User: A tyrosine on one strand of my target meets a nanobody through both backbone and side-chain contacts. The target is a DUF551 domain-containing protein from Pseudomonas.

Target: MSEWIKCSDRLPEQLSGTAKEYIVCATAYGVQYVFSAQWLEGFALYNPDDDCGEEDGYTEARGWYDVKESAEYAGWYEPIKDRDVTHWQPLPSPPSMQP

Starting nanobody: EVQLVESGGGVVQPGGSLRLSCAASGFTFSNYLMHWVRQAPGKGPEWVSSIGARNGRTLYADSVKGRFTISRDNSKNTLYLQMNSLRPEDTALYYCARTLRGPGAPVKDPRNTDYSSQGTLVTVSS

Predicted starting complex, target first:
């Protein structure tokens, strides 16, 4: 049984360099949305502009991200900035595959 | 035409060392983050290491950290992987790869590459 965890109480605890998927609840314009998102902890994302003041070729991301896909590569991460993620919980286990 | 040509593979005993080289041509090598990837028999590609284009910052898989060293010489358009303290589980086809330049793409995912070398076999056995 999964309970909602307030982001103000605690955030996911993950090893540096990891990205993990959770169910989140985010608010925009007074409306709550429930969807899957990833928490990134020191997770290296490609950055083509070494003038960003971070790292040549990548940045180490932390926070709530959407994962997007295109025909060109497996996926990329975009920070969730247009909605306020207020709660999270672990993904449910898959259903049993027993006959 | 973009080309990546690796060399330096072979058979070594456990605890041994090898140095791989990857010669790049057909693109501005100094502008690209570069990777080493390996594929063990019967397994999918495994990211090994990456190095930034200019500041030389390095990333390593946990399984090789402390034993492998990635480096580059932008004046020679060459990428290197120094492999020390080799173990039987390091046996794989090793190839170098150029990053697919997608902002926000995970560095540690070998699927986010656009060109790779054909690979050189490294076998670690007694």
């Amino acid at each position: 049984m999964s309970e909602w965890i307030k982001c103000s109480d605690r955030l996911p605890e993950q090893l540096s360099g990891t990205a993990k998927e959770y169910i989140v609840c985010a608010t925009a314009y007074g409306v709550q949305y429930v969807f899957s998102a990833q928490w990134l902890e020191g997770f290296a994302l490609y950055n083509p502009d070494d003038d960003c003041g971070e790292e040549d070729g990548y940045t180490e991301a932390r926070g709530w991200y959407d994962v997007k896909e295109s025909a060109e590569y497996a996926g990329w991460y975009e920070p969730i900035k247009d909605r306020d993620v207020t709660h999270w919980q672990p993904l449910p286990s898959p259903p049993s595959m027993q006959p | 035409e973009v080309q990546l040509v690796e060399s330096g593979g072979g058979v070594v005993q456990p605890g041994g060392s090898l140095r791989l080289s990857c010669a790049a041509s057909g693109f501005t090598f100094s502008n690209y983050l570069m990777h080493w990837v390996r594929q063990a028999p019967g397994k999918g590609p495994e990211w090994v290491s990456s190095i930034g284009a200019r500041n030389g910052r390095t990333l390593y898989a946990d399984s090789v950290k402390g034993r492998f060293t990635i480096s580059r010489d932008n004046s020679k358009n060459t990428l290197y992987l120094q492999m020390n303290s080799l173990r039987p589980e390091d046996t794989a086809l090793y190839y170098c790869a150029r990053t697919l330049r997608g902002p926000g793409a995970p560095v540690k995912d070998p699927r986010n590459t656009d060109y790779s070398s054909q690979g050189t076999l490294v076998t670690v056995s007694s």

Reply: That is target Tyr46, numbering each chain sequentially rather than by an antibody scheme. Binder Thr99 and Arg101 rest against it, while Gly104 and Ala105 hydrogen-bond to its backbone. All structures and outcomes here are computed, not measured.

User: Say what the binder substitutions p.Leu33Val, p.Arg57Tyr and p.Asn112Val do to the interaction.

Reply: They greatly loosen the predicted interaction. Originally, CDR1 Leu33 touches target Gly57, CDR2 Arg57 hydrogen-bonds to target Tyr58, and binder Asn112 grazes the surface. The variant cannot be placed reliably, so its contacts are unknown.

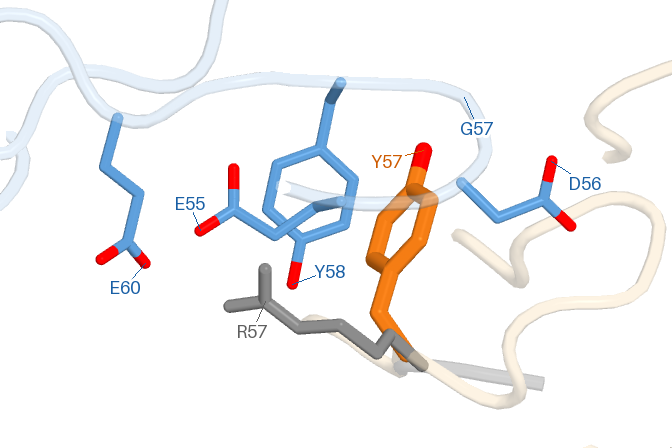
Binder p.Arg57Tyr, overlaid on the earlier pose near target Asp56 and Tyr58, with the old side chain gray, the new orange and target residues blue. Dashes in these pictures mark polar contacts in a single prediction; the description keeps to bonds found in a majority of the models.

User: Could p.Leu59Arg and p.Val107Tyr cost the binder some grip?

Reply: Yes, the modelled grip loosens sharply, leaving no dependable pose. Binder Leu59 and Val107 normally lie against target Tyr58, and Val107 also pairs with the backbone of target Ala44. Larger side chains may crowd this patch.

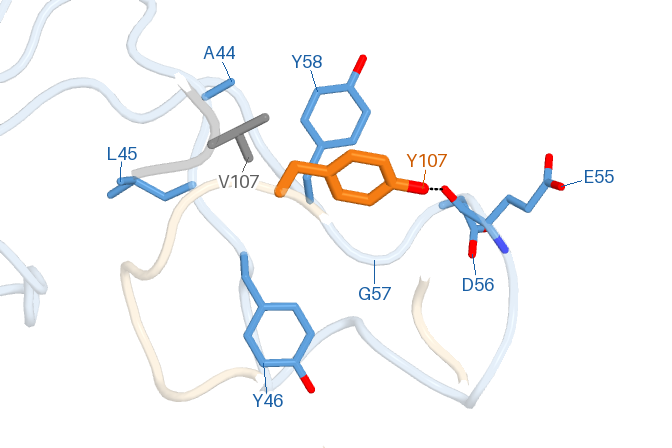
Binder p.Val107Tyr beside target Ala44, Leu45, Tyr46 and Tyr58.

User: Do p.Leu100Val, p.Gly102His and p.Asp109Ile weaken the interaction?

Reply: Yes, they are predicted to weaken it. CDR3 Leu100 starts against target Tyr73, while the other two positions make only glancing contact. The new pose is too uncertain to reveal a cause.

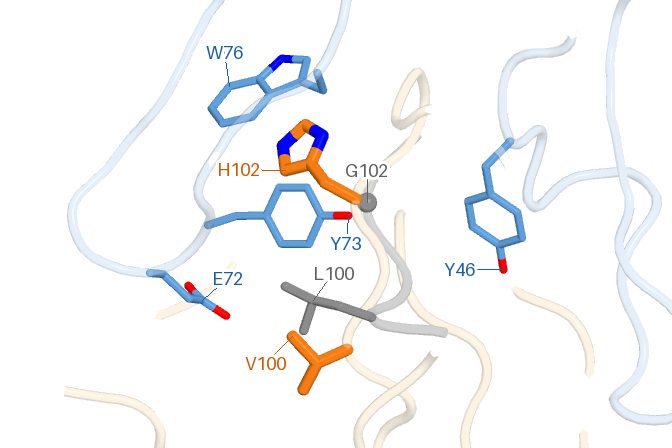
Binder p.Gly102His and p.Leu100Val near target Tyr46, Tyr73 and Trp76.

User: Say what p.Leu33Val and p.Arg54Tyr do.

Reply: They loosen the computed interaction severely, with no clear placement. Shortening binder Leu33 may sacrifice its contact with target Gly57. CDR2 Arg54 has no steady partner, though its charge could suit the acidic target loop nearby.

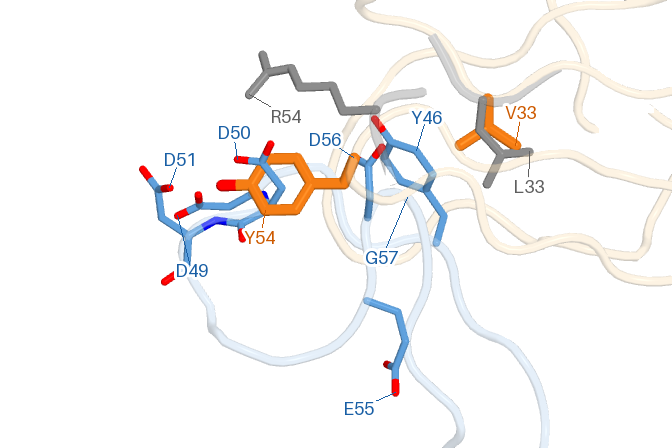
Binder p.Arg54Tyr and p.Leu33Val, overlaid on the earlier pose near target Glu55, Asp56 and Gly57.

User: Could p.Thr99Ile, p.Leu100Lys and p.Arg101Leu cost some grip?

Reply: Yes, the predicted grip is far looser. The original residues lean on target Tyr46 and Tyr73. Their replacements yield no trustworthy pose, and none can be blamed alone. The start remains the best design so far.

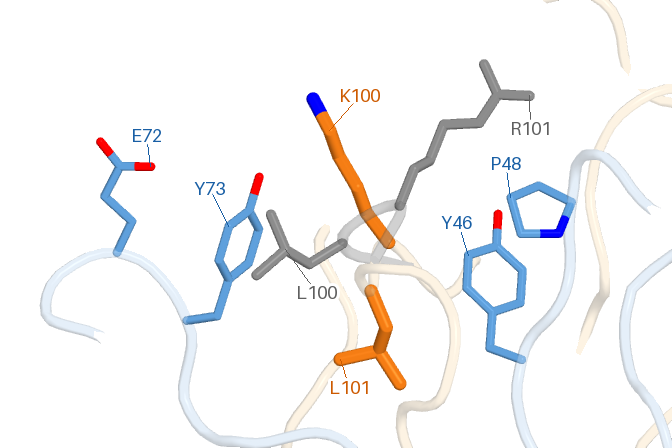
Binder p.Arg101Leu and p.Leu100Lys near target Tyr46 and Tyr73.

User: Do p.Asn31Asp and p.Asn55Arg weaken the interaction?

Reply: No, the predicted interaction tightens. In CDR2, Asn55 only brushes target Glu55, whereas arginine forms a salt bridge with it, lies against target Glu54 and makes a backbone hydrogen bond with target Asp56. Binder Gly56 and Arg57 also gain bonds to that aspartate. CDR1 position 31 has no steady contact either way, so the arginine's charge is the likelier cause. Both substitutions carry forward.

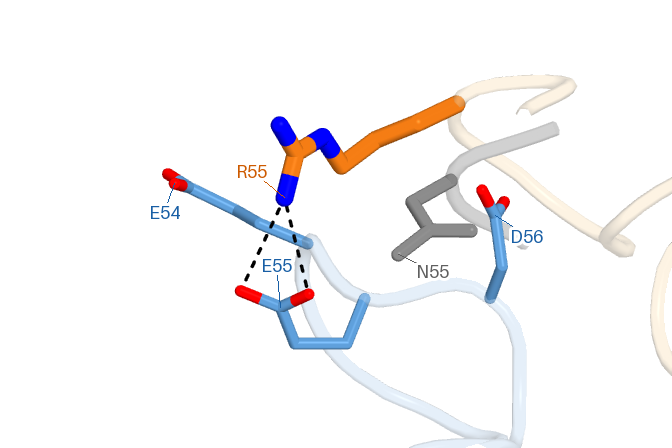
Binder p.Asn55Arg beside target Glu54, Glu55 and Asp56.

User: Say what p.Arg101Phe, p.Ala105Val and p.Val107Arg do.

Reply: They greatly loosen the modelled interaction, and the pose becomes uncertain. Beforehand, binder Arg101 and Ala105 hydrogen-bond to target Tyr46, and binder Val107 nestles against target Ala44, Leu45 and Tyr58. That largely nonpolar patch probably suits arginine poorly.

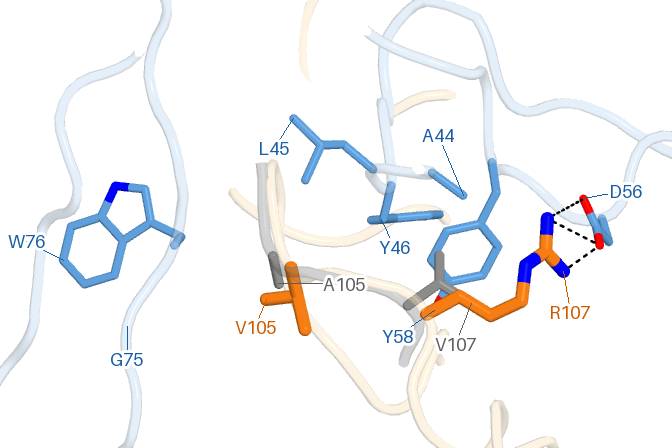
Binder p.Val107Arg and p.Ala105Val near target Ala44, Tyr46 and Trp76.

User: Could p.Gly52Arg and p.Arg101Lys cost some grip?

Reply: Yes, the computed grip loosens drastically. CDR2 Gly52 skims target Asp56, perhaps leaving no room for a long side chain, and binder Arg101 bonds to target Tyr46. Without a reliable new pose, crowding remains a guess.

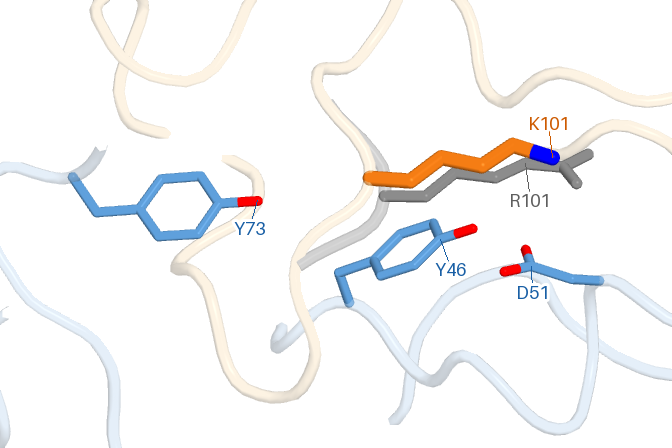
Binder p.Arg101Lys near target Tyr46, Asp51 and Tyr73.

User: Do p.Gly52Lys and p.Arg57Tyr weaken the interaction?

Reply: Yes, it is predicted to be far weaker, with no settled pose. Binder position 52 again gains bulk, and tyrosine cannot reproduce the salt bridge from binder Arg57 to target Asp56. Either could matter.

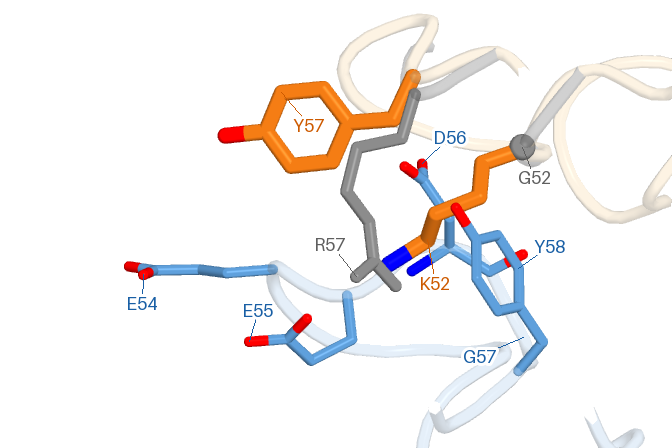
Binder p.Arg57Tyr and p.Gly52Lys, overlaid on the earlier pose near target Asp56 and Tyr58.

User: Say what p.Arg101Lys and p.Gly102Val do.

Reply: They tighten the predicted interaction. Binder Lys101 stays against target Tyr46, trading arginine's hydrogen bond for a salt bridge with target Asp56. Valine presses on target Tyr73 and Trp76, plausibly covering aromatic surface that glycine leaves bare. Although binder Arg55 and Arg57 lose their salt bridges, this becomes the best design so far. The earlier loss involving Lys101 thus probably reflects p.Gly52Arg.

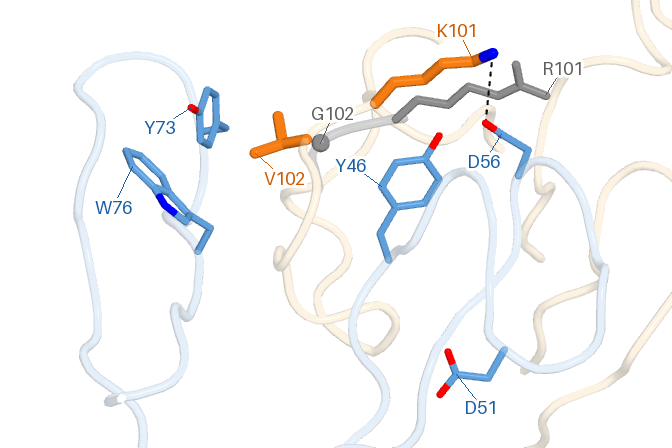
Binder p.Arg101Lys and p.Gly102Val near target Tyr46, Asp56, Tyr73 and Trp76.

User: Could p.Lys101Phe, p.Val102Tyr and p.Val107Leu cost some grip?

Reply: Yes, the modelled grip is much looser. Binder Phe101 touches target Tyr46 and Pro48 but loses the salt bridge. Binder Tyr102 keeps valine's aromatic partners, while Leu107 exchanges target Leu45 for Tyr58. Lost charge or added bulk may contribute, though the contacts hardly explain so large a drop.

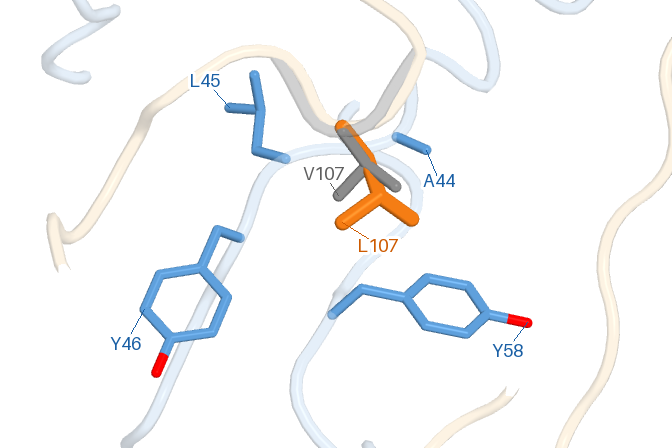
Binder p.Val107Leu beside target Ala44, Leu45, Tyr46 and Tyr58.

User: Do p.Leu33Asp and p.Arg54Asn weaken the interaction?

Reply: Yes, the computed interaction weakens greatly, and no firm pose emerges. Binder Leu33 and Arg54 make backbone hydrogen bonds with target Asp56 and Glu54, respectively. Adding an acid while removing a positive charge may repel that loop.

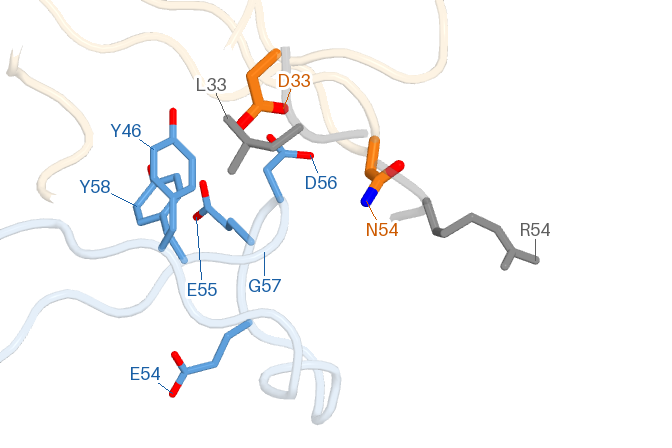
Binder p.Arg54Asn and p.Leu33Asp near target Glu54, Asp56 and Gly57.

User: Say what p.Leu33Asn, p.Thr99Trp and p.Pro103Phe do.

Reply: They sharply loosen the predicted interaction. Binder Trp99 still meets target Tyr46, and binder Phe103 touches target Asn47 as well as Pro48. However, binder Asn33 loses leucine's hold on target Asp56 and Gly57, and binder Arg57 loses its bond to target Tyr58's backbone, which may outweigh the added packing.

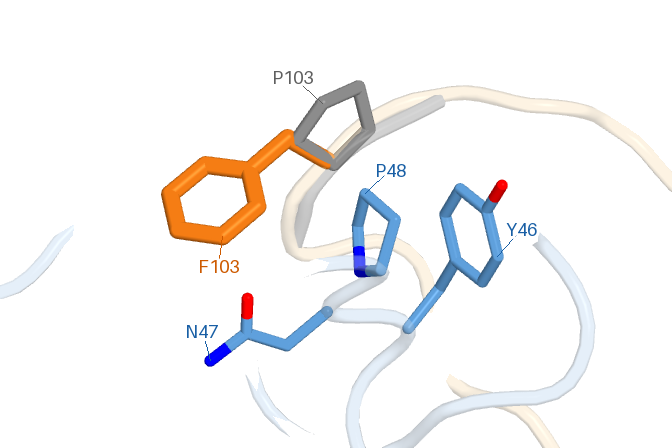
Binder p.Pro103Phe beside target Tyr46, Asn47 and Pro48.

User: Could p.Lys101Arg and p.Ala105Leu cost some grip?

Reply: No, the modelled grip stays about as before. Arginine swaps the salt bridge for a hydrogen bond to target Tyr46. Leucine keeps alanine's backbone bond and reaches target Trp76, while binder Arg111 leaves target Ala74. Gains and losses may cancel, and neither substitution is kept.

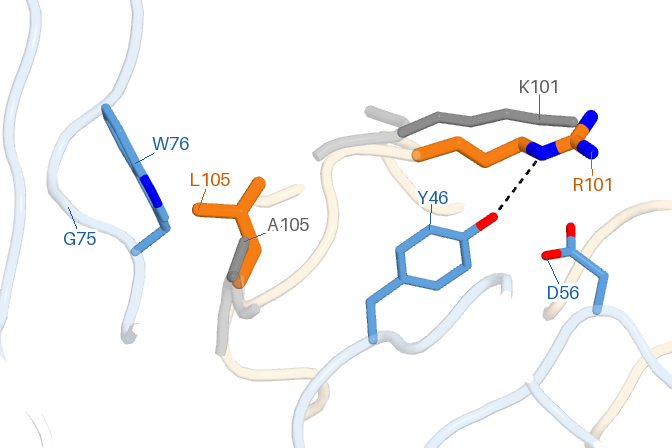
Binder p.Ala105Leu and p.Lys101Arg near target Tyr46, Asp56 and Trp76.

User: Do p.Leu100Lys, p.Val102Ile and p.Pro103Arg weaken the interaction?

Reply: No, the computed interaction tightens. Binder Arg103 keeps proline's contact with target Pro48 and adds a salt bridge to target Asp49. Isoleucine still covers target Tyr73 and Trp76, while lysine, unlike leucine, merely grazes Tyr73. The new charge pair plausibly helps, though its effect is not isolated. All three substitutions carry forward.

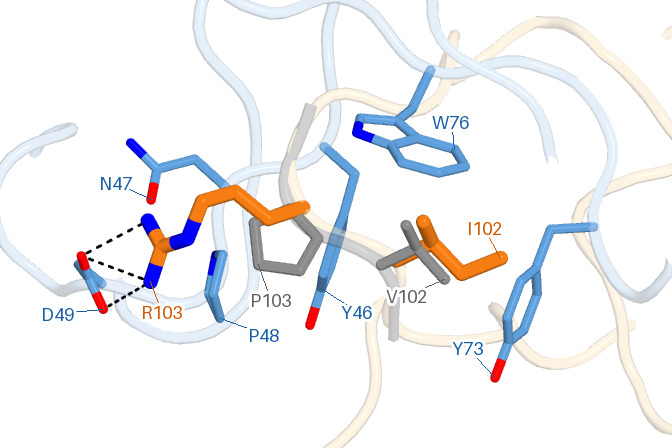
Binder p.Pro103Arg and p.Val102Ile near target Pro48, Asp49, Tyr73 and Trp76.

User: Say what p.Gly104Met and p.Arg111Phe do.

Reply: They loosen the predicted interaction. Methionine preserves glycine's backbone bonds to target Tyr46 and Tyr77 and adds contact with target Leu45. But phenylalanine gives up arginine's contact with target Ala74, and binder Ile102 slips off target Trp76, possibly explaining the loss.

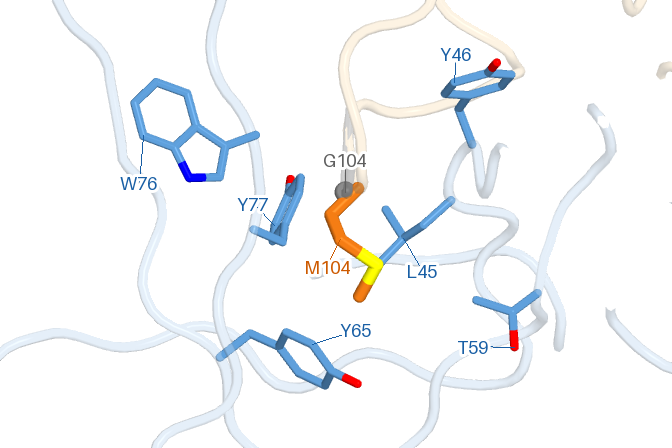
Binder p.Gly104Met near target Leu45, Tyr46 and Tyr77.

User: Could p.Arg55Asn and p.Gly56Lys cost some grip?

Reply: Yes, the modelled grip loosens. Binder Asn55 still engages target Glu54 but lacks arginine's bond to target Gly53. Binder Lys56 loses glycine's bond to Glu54, and neighbouring Arg57 loses bonds to target Cys52 and Glu54. Net charge is unchanged, suggesting that CDR2's shape matters too.

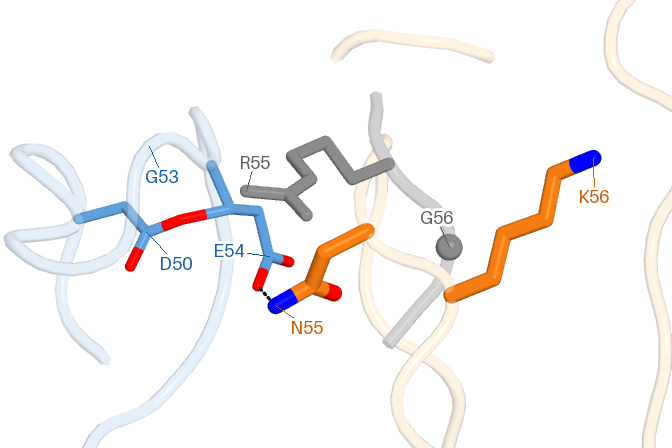
Binder p.Arg55Asn and p.Gly56Lys near target Gly53 and Glu54.

User: Which design comes out best, and what does this target want?

Reply: The best combines p.Asn31Asp, p.Asn55Arg, p.Leu100Lys, p.Arg101Lys, p.Gly102Ile and p.Pro103Arg. It is predicted to bind far better than the start, with a confidently modelled interface.

Its sequence: EVQLVESGGGVVQPGGSLRLSCAASGFTFSDYLMHWVRQAPGKGPEWVSSIGARRGRTLYADSVKGRFTISRDNSKNTLYLQMNSLRPEDTALYYCARTKKIRGAPVKDPRNTDYSSQGTLVTVSS

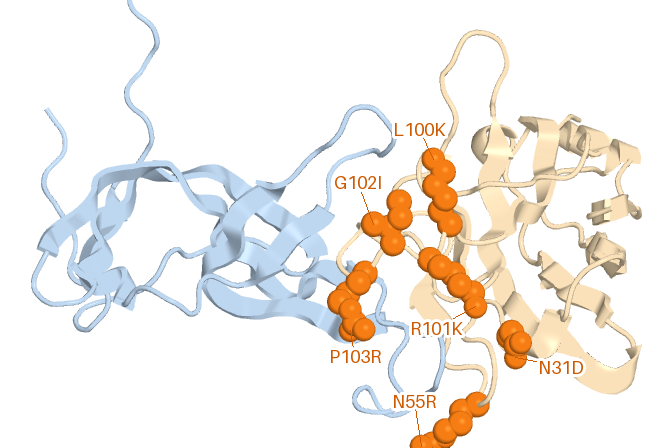
The final complex, with the target pale blue, the binder pale orange and side chains that differ from the start as orange spheres.

The predictions favor a binder that pairs its backbone with target Ala44, Tyr46 and Tyr77 through positions 104, 105 and 107. Around that pairing, they favor aliphatic side chains: valine at 107, valine or isoleucine at 102 against target Tyr73 and Trp76, and leucines at 33 and 59 near target Gly57 and Tyr58. Facing the acidic target loop, they favor binder arginines at 55, 57 and 103, with lysine or perhaps arginine at 101.

They disfavor variants that enlarge binder Gly52, Gly56 or Val107, replace Leu33, or remove the positive charge at 54, 57 or 101. Because every variant combines substitutions, each single-position preference remains an inference.